# Fitting an antibody to a MobA-like protein

The surface this antibody covers is a patchwork of helices, a short strand and neighboring loops. It belongs to a MobA-like NTP transferase domain-containing protein from Actinomycetes.

Target sequence: MILAGGRASRMGGVDKAALGLGGRSLLARVTDAVRDARQVVLVGPERPGVRVDVVTREDPPGSGPVAGIGAALPYVTAPVTVVLAADLPFLGWNQVRRLREALERGPEVALAVDDRGRDQLLLAAWRTAALRSRVEALGDLTGVAVRRLLTGVEVDRLALERAPDGPPPWFDCDTEQDLRAAERWT

Starting antibody Fv: VH: QVQLVQSGAEVKKPGSSVKVSCKASGYTSGNDVFHWVRQAPGQGLEWMGEIDLYDGDTDYNQRFKGRVTITADESTSTAYMELSSLRSEDTAVYYCARTFIYGSRQLFIWGQGTLVTVSS VL: DIVMTQTPLSLSVTPGQPASISCRSSQSVQLSKDKSLLHWYLQKPGQSPQLLIYEASKRASGVPDRFSGSGSGTDFTLKISRVEAEDVGVYYCMQYFEGTWTFGQGTKLEIK

The predicted pose of the binder on its target:
């Protein structure tokens, strides 16, 4: 699932997922990383030119990323759910695969960490049953911090590979400055 | 080997505010959540709220909403709790605690406590 | 809010004898079949709380094996097989199922 109704930093109120980078939208770049998924669920406004199988939204809109996950889960049938922010233009298919494969060792969640050791909570692969259990346990999802999904959950933390002078796969485009910085890699 | 060191005891008048600090030493984790818990004399433990040290995200016990503000300074690995409009029933020991929220390794480290006395 | 109820609120025990403390939650705190999000703490006189049992039944590092926890769902028990003088203090159960914390009222353990 891809969370595109983002409450990320303002770009003047513009839909960040639709912004272009190197001739492609941020959302289009993220969906390429999951092109072999059985199903792609977009949480947010539908955007043309991007392959998604389901479009949904939290009610009311803007209730936060956990509410968005809750809105998406009824459509999910796969035993593994990859949860991604829409603003990860440098995420690759191989990094998503590594997250999914980590679940084979037994953890309920595999998530990326950046080179400072910070958890990237919206760059994660979940056992779908565990994700559903946490969402059900939380009840009212409005304004709930993403970190609340991890309470009591077995987590594997992965340092994803990056080229020495290349963009990190966890790079998120939150501002105009971020977008300009990202253009040097396109 | 992580230690939490809290600021010293305080005596305050009703209607004023207090700000208690909690500094982590020996710290290497990027995923700390700091909690604040208080204990009135002879009473049990009461959770006040939490903060994610690195993004500043907070969650509060509804009983204290509007009177408690939890903040953090990532550069010094320090969390703060400020309680306003103090009353005599706010006399308590205030503890900070640090947790890892996930995995079977639930490391719960508590500070030494800070006595706040509210009296005329 | 999930309410945690401890019984008894006070215990007086002869050294070497067993002790048992009950904790009941107002709703289930069970995350999965083998995992309940419930901890037991001991607060010794003049000290901060210290973790004894995590996830209902798992002993924290350095906790003697005379301490054991059991239960699931809404009903939990802390047992001390043979009470020692160093076990004096107040015992609290705590849930974190909703992400926020609530504590039981505490059980004060004293030596006869």
């Amino acid at each position: 699932m891809i969370l595109a109704g983002g409450r990320a930093s303002r770009m003047g109120g513009v839909d960040k997922a639709a912004l272009g980078l190197g001739g492609r939208s941020l959302l289009a770049r993220v969906t390429d990383a999951v092109r072999d998924a059985r199903q792609v669920v977009l949480v947010g406004p539908e955007r043309p030119g991007v392959r998604v199988d389901v479009v949904t939204r939290e009610d009311p809109p803007g209730s936060g990323p956990v509410a968005g996950i809750g809105a998406a889960l009824p459509y999910v049938t796969a035993p593994v759910t990859v949860v991604l922010a829409a603003d990860l233009p440098f995420l690759g298919w191989n990094q998503v695969r590594r997250l999914r494969e980590a679940l084979e060792r037994g953890p309920e969640v595999a998530l990326a960490v950046d080179d400072r050791g910070r958890d990237q909570l919206l760059l994660a692969a979940w056992r779908t049953a565990a994700l559903r259990s946490r969402v059900e346990a939380l009840g009212d999802l409005t304004g709930v911090a993403v970190r609340r999904l991890l309470t009591g959950v077995e987590v594997d933390r992965l340092a994803l590979e990056r080229a020495p002078d290349g963009p990190p796969p966890w790079f998120d485009c939150d501002t105009e400055q971020d977008l300009r910085a990202a253009e040097r890699w396109t | 080997q992580v230690q939490l060191v809290q600021s010293g005891a305080e005596v305050k008048k009703p209607g004023s505010s207090v700000k208690v600090s909690c500094k982590a030493s020996g710290y290497t984790s990027g995923n700390d959540v700091f909690h604040w818990v208080r204990q009135a004399p002879g009473q049990g433990l009461e959770w006040m709220g939490e903060i994610d040290l690195y993004d500043g995200d907070t969650d509060y016990n509804q009983r204290f909403k509007g009177r408690v503000t939890i903040t953090a300074d990532e550069s010094t690995s320090t969390a703060y709790m400020e309680l306003s409009s103090l009353r005599s029933e706010d006399t308590a020991v205030y503890y900070c605690a640090r947790t890892f929220i996930y995995g079977s390794r639930q490391l719960f480290i508590w500070g030494q406590g800070t006595l706040v006395t509210v009296s005329s | 809010d999930i309410v945690m109820t401890q019984t008894p609120l006070s215990l007086s025990v002869t050294p070497g004898q067993p002790a048992s403390i009950s904790c009941r939650s107002s709703q289930s705190v069970q995350l999965s079949k083998d995992k309940s999000l419930l901890h037991w703490y001991l607060q010794k006189p003049g000290q901060s709380p210290q973790l004894l049992i995590y996830e209902a039944s798992k002993r924290a590092s350095g906790v003697p094996d005379r301490f054991s926890g059991s239960g699931s769902g809404t009903d939990f028990t802390l047992k001390i097989s043979r009470v020692e003088a160093e076990d004096v203090g107040v015992y609290y159960c705590m849930q974190y199922f909703e992400g926020t914390w609530t504590f039981g009222q505490g059980t004060k353990l004293e030596i006869k």

All structures and binding outcomes here are computed, not measured. Numbering runs sequentially along each chain rather than following an antibody scheme. Each variant is built on the running best and compared with it.

## The third loops and their neighbors

Problem: The starting design has no reliable placement on the target, so its contacts are unknown. What does heavy-chain p.Asp57Phe + p.Tyr102Asn do?

Solution: Predicted affinity decreases. The placement stays uncertain, leaving no contacts to explain why.

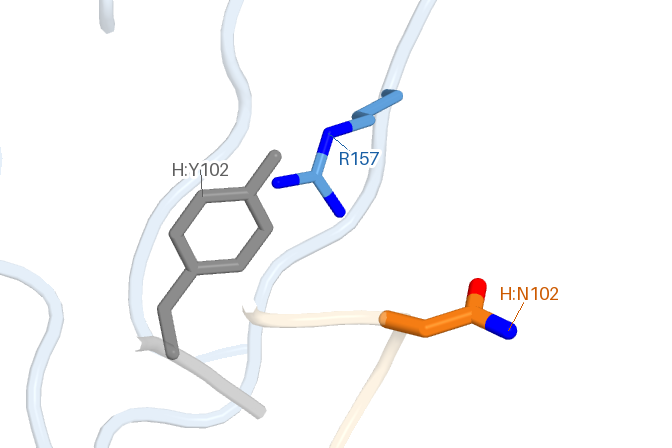
Heavy-chain p.Tyr102Asn near target Arg157, with the old binder overlaid on the new pose, the old side chain gray, the new one orange and the target blue. These views use one predicted model apiece and draw its polar contacts as dashes; the discussion ignores those that don't recur across predictions.

Problem: Again without known contacts, how does moving the aromatic ring along CDR-H3 with heavy-chain p.Tyr102Ser + p.Gly103Trp fare?

Solution: It comes out behind in the prediction, still without a dependable pose.

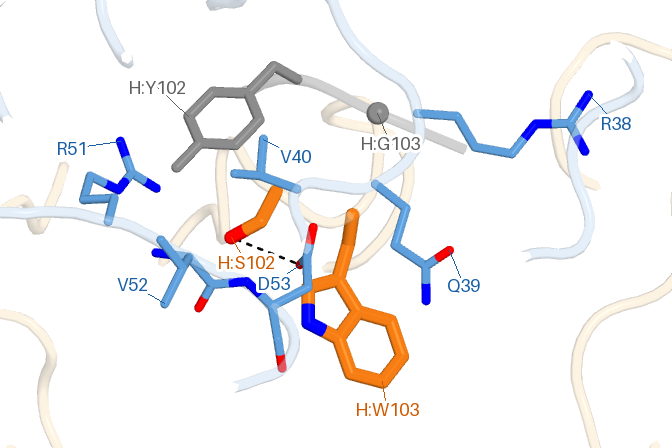
Heavy-chain p.Tyr102Ser + p.Gly103Trp near target Arg38, Val40 and Asp53, with the old binder overlaid on the new pose.

Problem: What about adding acids at two positions with no known partners, through heavy-chain p.Val33Glu + light-chain p.Gly99Asp?

Solution: The calculation disfavors the pair, and the binding geometry remains unresolved.

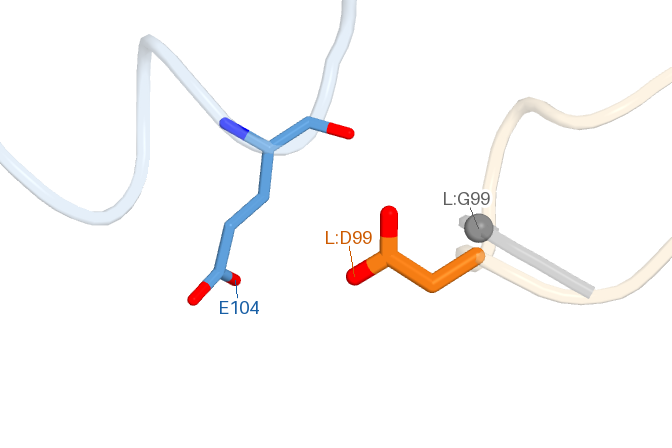
Light-chain p.Gly99Asp near target Glu104, with the old binder overlaid on the new pose.

Problem: Heavy-chain p.Tyr102Arg + light-chain p.Thr100Val adds a positive charge and a nonpolar side chain where contacts are likewise unknown. What follows?

Solution: Predicted affinity falls, with no trustworthy pose to interpret. The start remains the running best.

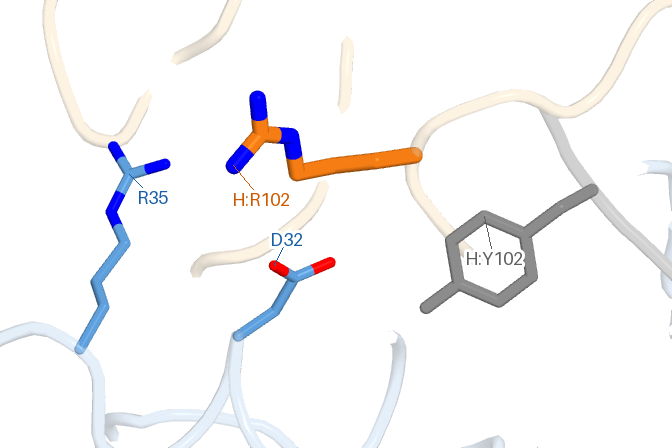
Heavy-chain p.Tyr102Arg near target Asp32 and Arg35, with the old binder overlaid on the new pose.

Problem: Heavy-chain p.Ser104Arg + light-chain p.Phe97Tyr changes a residue in each third loop, neither with an established contact. How does it compare?

Solution: Predicted affinity increases sharply, making this the running best. A well-defined pose appears. Heavy-chain Arg104 forms a salt bridge with target Asp156, pairs backbones with target Val155 and rests against both, plus target Pro107. It also hydrogen-bonds to the backbone of target Arg105, despite their like charges.

Light-chain Tyr97 lies against target Ala137 and hydrogen-bonds through its backbone to target Arg134. Arginine's reach and charge plausibly suit the acidic strand, but neither swap is tested alone.

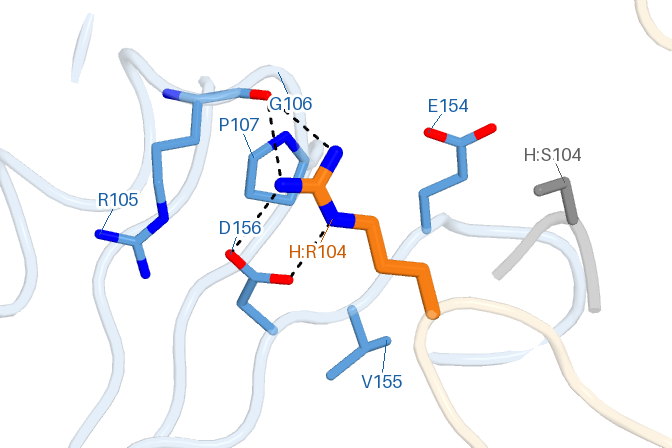
Heavy-chain p.Ser104Arg beside target Arg105, Pro107, Val155 and Asp156.

Problem: Heavy-chain Asp52 forms a salt bridge with target Arg147, as heavy-chain Arg104 does with target Asp156. What happens with heavy-chain p.Asp52Glu + p.Arg104Ile?

Solution: Predicted affinity falls steeply, and the variant is dropped. The pose becomes uncertain again. Isoleucine cannot make arginine's salt bridge, a likely cause, although the swaps are not separated.

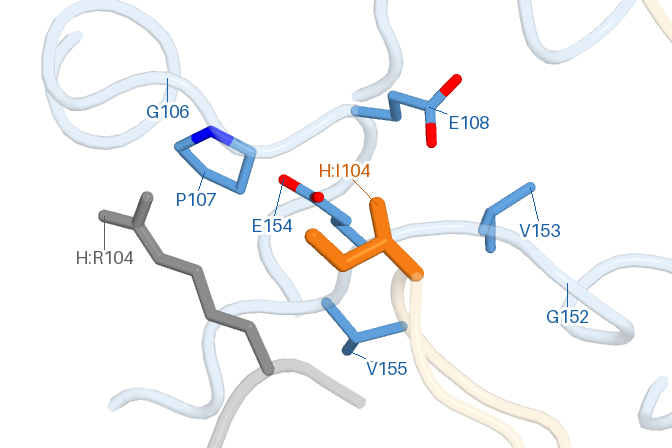
Heavy-chain p.Arg104Ile overlaid on the earlier pose, near target Pro107, Glu154 and Val155.

## Around target Asp119, Arg147 and Arg148

Problem: Heavy-chain Asn31 only grazes target Asp119 and Leu150, while heavy-chain Asp52 pairs with target Arg147. How does heavy-chain p.Asn31Thr + p.Asp52Glu fare?

Solution: It comes out ahead in the prediction, and both swaps carry forward. Heavy-chain Thr31 hydrogen-bonds to target Asp119 through both side chain and backbone. Heavy-chain Glu52 touches target Arg147 without the salt bridge. The added hydrogen bonds may outweigh that loss, or glutamate may simply fit better.

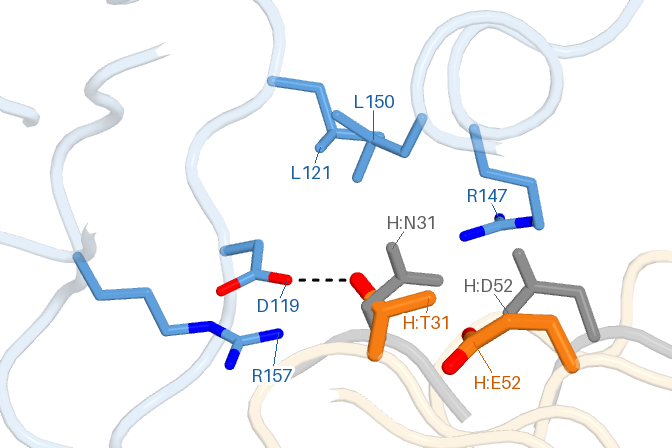
Heavy-chain p.Asn31Thr + p.Asp52Glu with target Asp119, Arg147 and Leu150.

Problem: Heavy-chain Tyr54 leans on target Arg118, and heavy-chain Asp59 forms a salt bridge with target Arg148. What comes of heavy-chain p.Tyr54Phe + p.Asp59Ser?

Solution: Predicted affinity is about level, so the running best stays. The phenylalanine has no steady contact, while the serine hydrogen-bonds to target Arg148. Gains elsewhere, including a hydrogen bond from heavy-chain Tyr27 to target Arg157, may compensate.

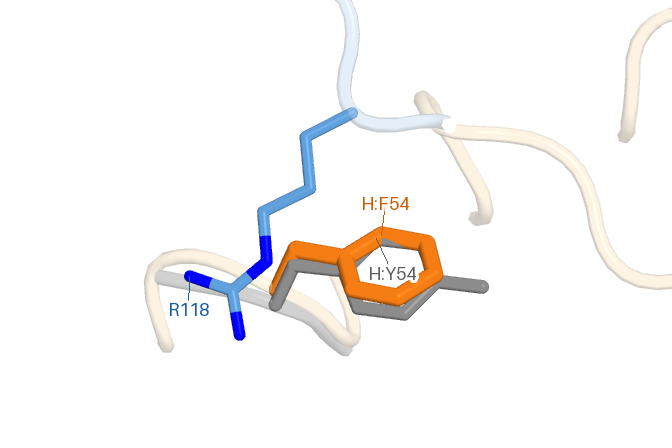
Heavy-chain p.Tyr54Phe beside target Arg118.

Problem: Heavy-chain Tyr54 meets target Arg118, and light-chain Glu98 skims target Arg134, Ala137, Leu138 and Arg148. What does heavy-chain p.Tyr54Lys + light-chain p.Glu98Ile change?

Solution: The prediction hardly moves, and neither swap is kept. The lysine still lies against target Arg118, and the isoleucine only brushes target Ala137 and Leu138. Neither original side chain appears essential.

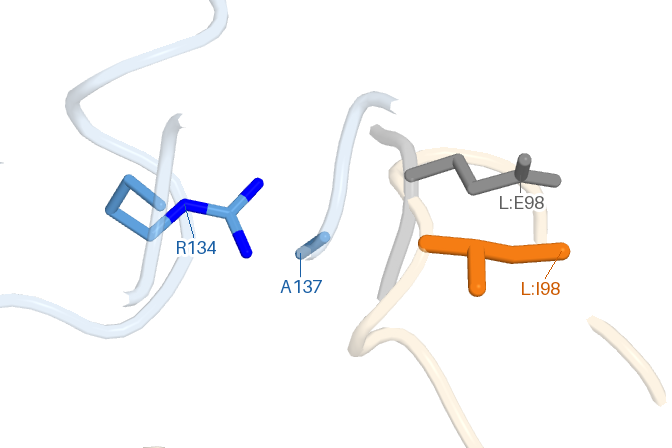
Light-chain p.Glu98Ile near target Arg134 and Ala137.

## The light chain and the target helices

Problem: Light-chain Leu31 rests on target Ser133, Arg134 and Gly152, while light-chain Gly99 scarcely reaches target Arg148 and Thr151. How does light-chain p.Leu31Phe + p.Gly99Tyr compare?

Solution: It scores below the running best in the prediction. The phenylalanine reaches target Glu108, Ala130 and Val153, and the tyrosine meets target Arg148. Heavy-chain Gly30 loses its backbone hydrogen bond to target Asp119, so the rings may disturb the wider fit.

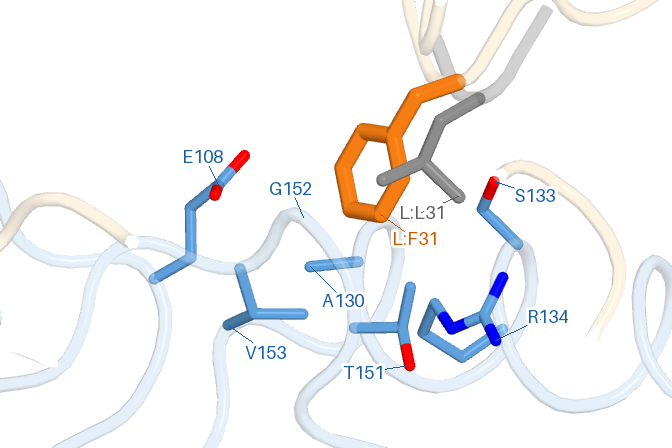
Light-chain p.Leu31Phe among target Glu108, Ala130, Arg134 and Val153.

Problem: Heavy-chain Thr31 hydrogen-bonds to target Asp119, and light-chain Glu98 makes only glancing contact with the helices. What does heavy-chain p.Thr31Asn + light-chain p.Glu98Thr do?

Solution: Predicted affinity rises, giving a new running best. The restored asparagine touches target Asp119 without those hydrogen bonds, and light-chain Thr98 remains marginal. These contacts do not explain the gain.

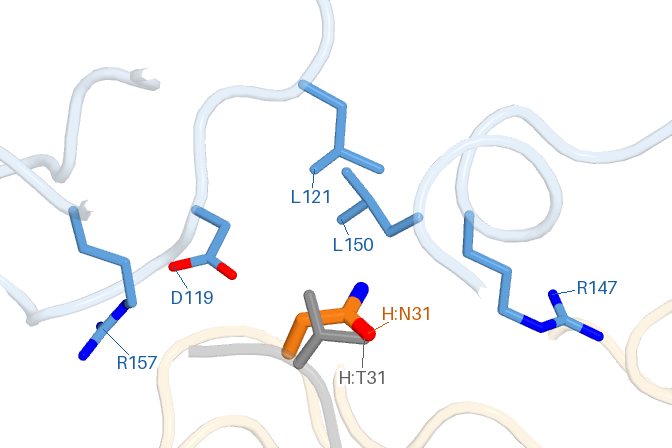
Heavy-chain p.Thr31Asn near target Asp119, Leu121 and Leu150.

Problem: Heavy-chain Glu52 lies against target Arg147, and the backbone of light-chain Gly99 now hydrogen-bonds to target Arg148. What follows from heavy-chain p.Glu52Asp + light-chain p.Gly99Asp?

Solution: The calculation strongly disfavors it. Each aspartate forms a salt bridge with its neighboring target arginine, yet heavy-chain Gly30 and Asn31 lose their hold on target Asp119. Heavy-chain Asp52 belongs to an earlier running best, so losing glycine's backbone freedom is the likelier cause, though unproven.

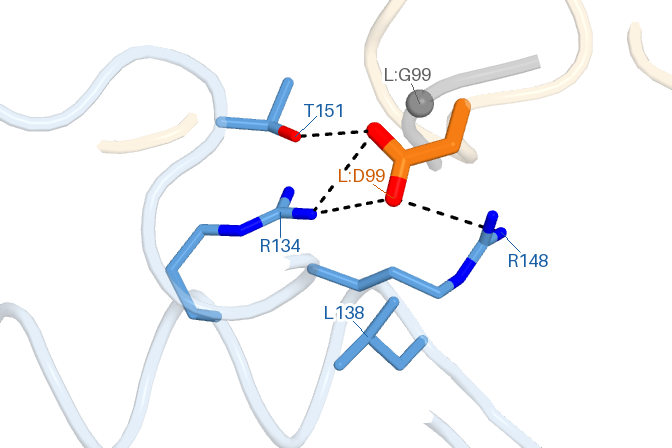
Light-chain p.Gly99Asp near target Leu138, Arg148 and Thr151.

## The target strand and surrounding loops

Problem: Heavy-chain Gln106 grazes target Thr151 and Gly152, while light-chain Leu31 sits against target Ser133 and Arg134. Where does heavy-chain p.Gln106Asn + light-chain p.Leu31His land?

Solution: It roughly ties in the prediction and is not carried forward. The histidine hydrogen-bonds to target Glu108 and Ser133, while the asparagine just reaches target Arg157. Losses elsewhere, including heavy-chain Ile101 against target Val155, may cancel the gains.

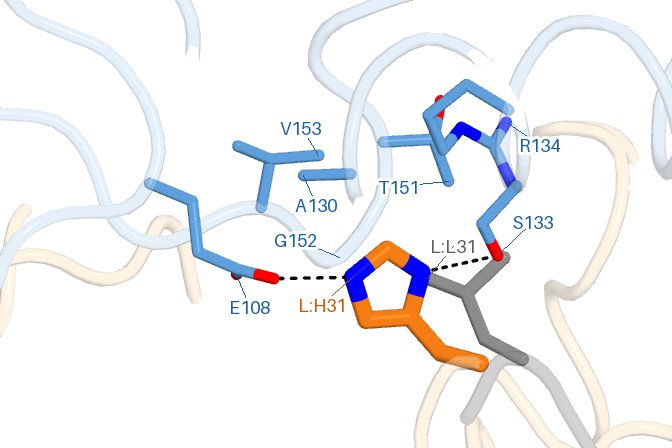
Light-chain p.Leu31His with target Glu108, Ser133 and Arg134.

Problem: With heavy-chain Gln106 skimming target Thr151 and Gly152, and light-chain Gly99 bonded to target Arg148, what does heavy-chain p.Gln106Glu + light-chain p.Gly99Thr do?

Solution: Predicted affinity decreases greatly. The threonine keeps the backbone bond and adds contact with target Leu138, while the glutamate stays peripheral. However, the pose shifts, and heavy-chain Arg104 loses its hydrogen bond to target Arg105. A branched side chain replacing glycine may force this shift, though the added charge could contribute.

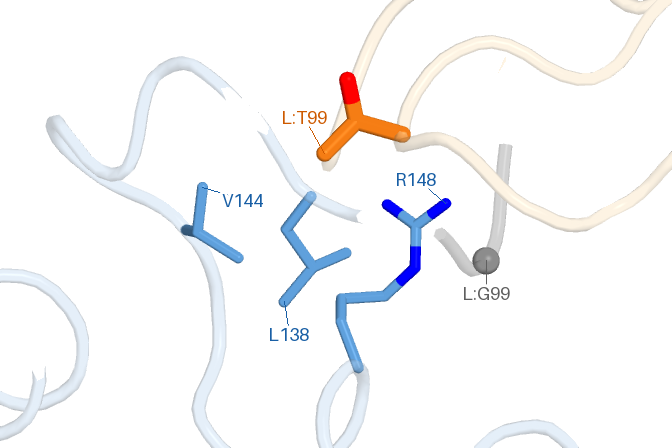
Light-chain p.Gly99Thr near target Leu138, Val144 and Arg148, with the old binder overlaid on the new pose.

Problem: Heavy-chain Arg104 grips target Val155 and Asp156, and light-chain Leu37 covers target Thr151 and Gly152. How does heavy-chain p.Arg104Tyr + light-chain p.Leu37Tyr fare?

Solution: It comes out far behind in the prediction. Heavy-chain Tyr104 spreads along the strand and keeps the backbone pairing, but lacks the salt bridge. Light-chain Tyr37 adds a hydrogen bond to the backbone of target Thr151. As with isoleucine at heavy-chain 104, the missing charge is a plausible, unisolated cause.

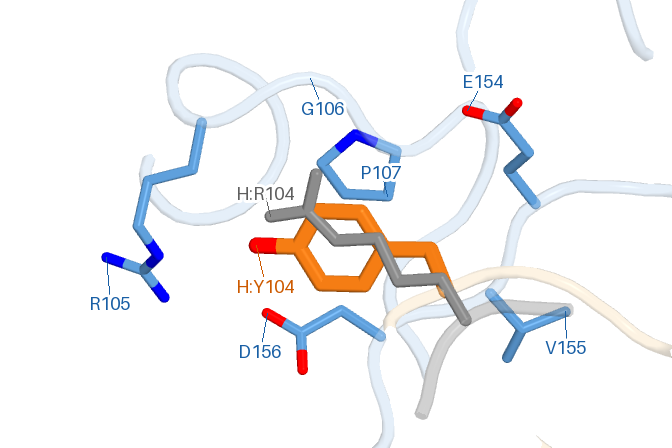
Heavy-chain p.Arg104Tyr against target Pro107, Val155 and Asp156.

Problem: Heavy-chain Gly30 and light-chain Gly99 make backbone hydrogen bonds to target Asp119 and Arg148, respectively. What happens with heavy-chain p.Gly30Phe + light-chain p.Gly99Tyr?

Solution: Predicted affinity falls sharply. Both bonds give way to packing, with phenylalanine against target Gly117 and Arg157 and tyrosine against target Arg148. The rings probably hinder the close backbone approach that glycine allows.

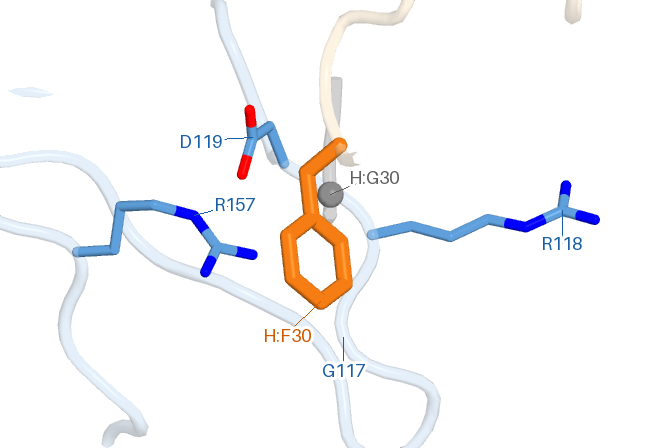
Heavy-chain p.Gly30Phe near target Gly117, Asp119 and Arg157.

Problem: Heavy-chain Gly30 pairs backbones with target Asp119, and light-chain Leu31 touches target Ser133 and Arg134. What about heavy-chain p.Gly30Thr + light-chain p.Leu31Tyr?

Solution: The variant is disfavored by the calculation. The threonine hydrogen-bonds to target Asp119 and Arg157, and the tyrosine to target Glu108. The backbone bond to target Arg148 moves from light-chain Gly99 to light-chain Thr98, suggesting a rearrangement, but the contacts give no clear cause.

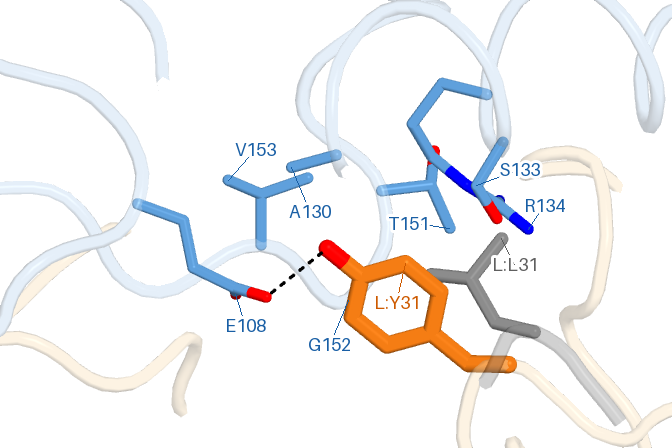
Light-chain p.Leu31Tyr beside target Glu108, Arg134 and Val153.

## The whole interface

The overall best carries heavy-chain p.Asp52Glu + p.Ser104Arg and light-chain p.Phe97Tyr + p.Glu98Thr, with predicted affinity far above the start.

Its sequence: VH: QVQLVQSGAEVKKPGSSVKVSCKASGYTSGNDVFHWVRQAPGQGLEWMGEIELYDGDTDYNQRFKGRVTITADESTSTAYMELSSLRSEDTAVYYCARTFIYGRRQLFIWGQGTLVTVSS VL: DIVMTQTPLSLSVTPGQPASISCRSSQSVQLSKDKSLLHWYLQKPGQSPQLLIYEASKRASGVPDRFSGSGSGTDFTLKISRVEAEDVGVYYCMQYYTGTWTFGQGTKLEIK

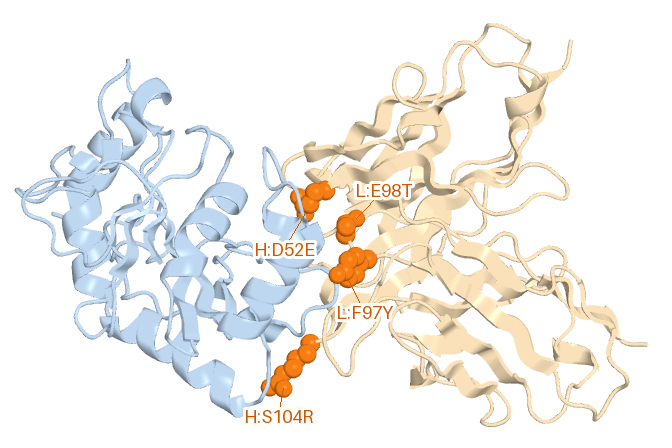
The final complex, with the target pale blue, the binder pale orange and side chains that differ from the start as orange spheres.

The predictions favor a long, positive arginine at heavy-chain 104, engaging target Val155 and Asp156, with nonpolar heavy-chain Ile101 alongside. In the favored design, acidic heavy-chain Glu50, Glu52, Asp57 and Asp59 face target Arg147 and Arg148, and heavy-chain Glu74 pairs with target Arg118. Light-chain Lys35 pairs with target Glu108, while light-chain Leu31, Leu37, Tyr96 and Tyr97 supply packing.

They also favor keeping glycine at light-chain 99 and heavy-chain 30, where the backbone makes the contact. Heavy-chain 54 appears more tolerant. Because every swap comes with a partner, these preferences are inferences, but the calculations point away from replacing those glycines, putting an uncharged residue at heavy-chain 104, or placing phenylalanine or tyrosine at light-chain 31, even when the swap adds contacts.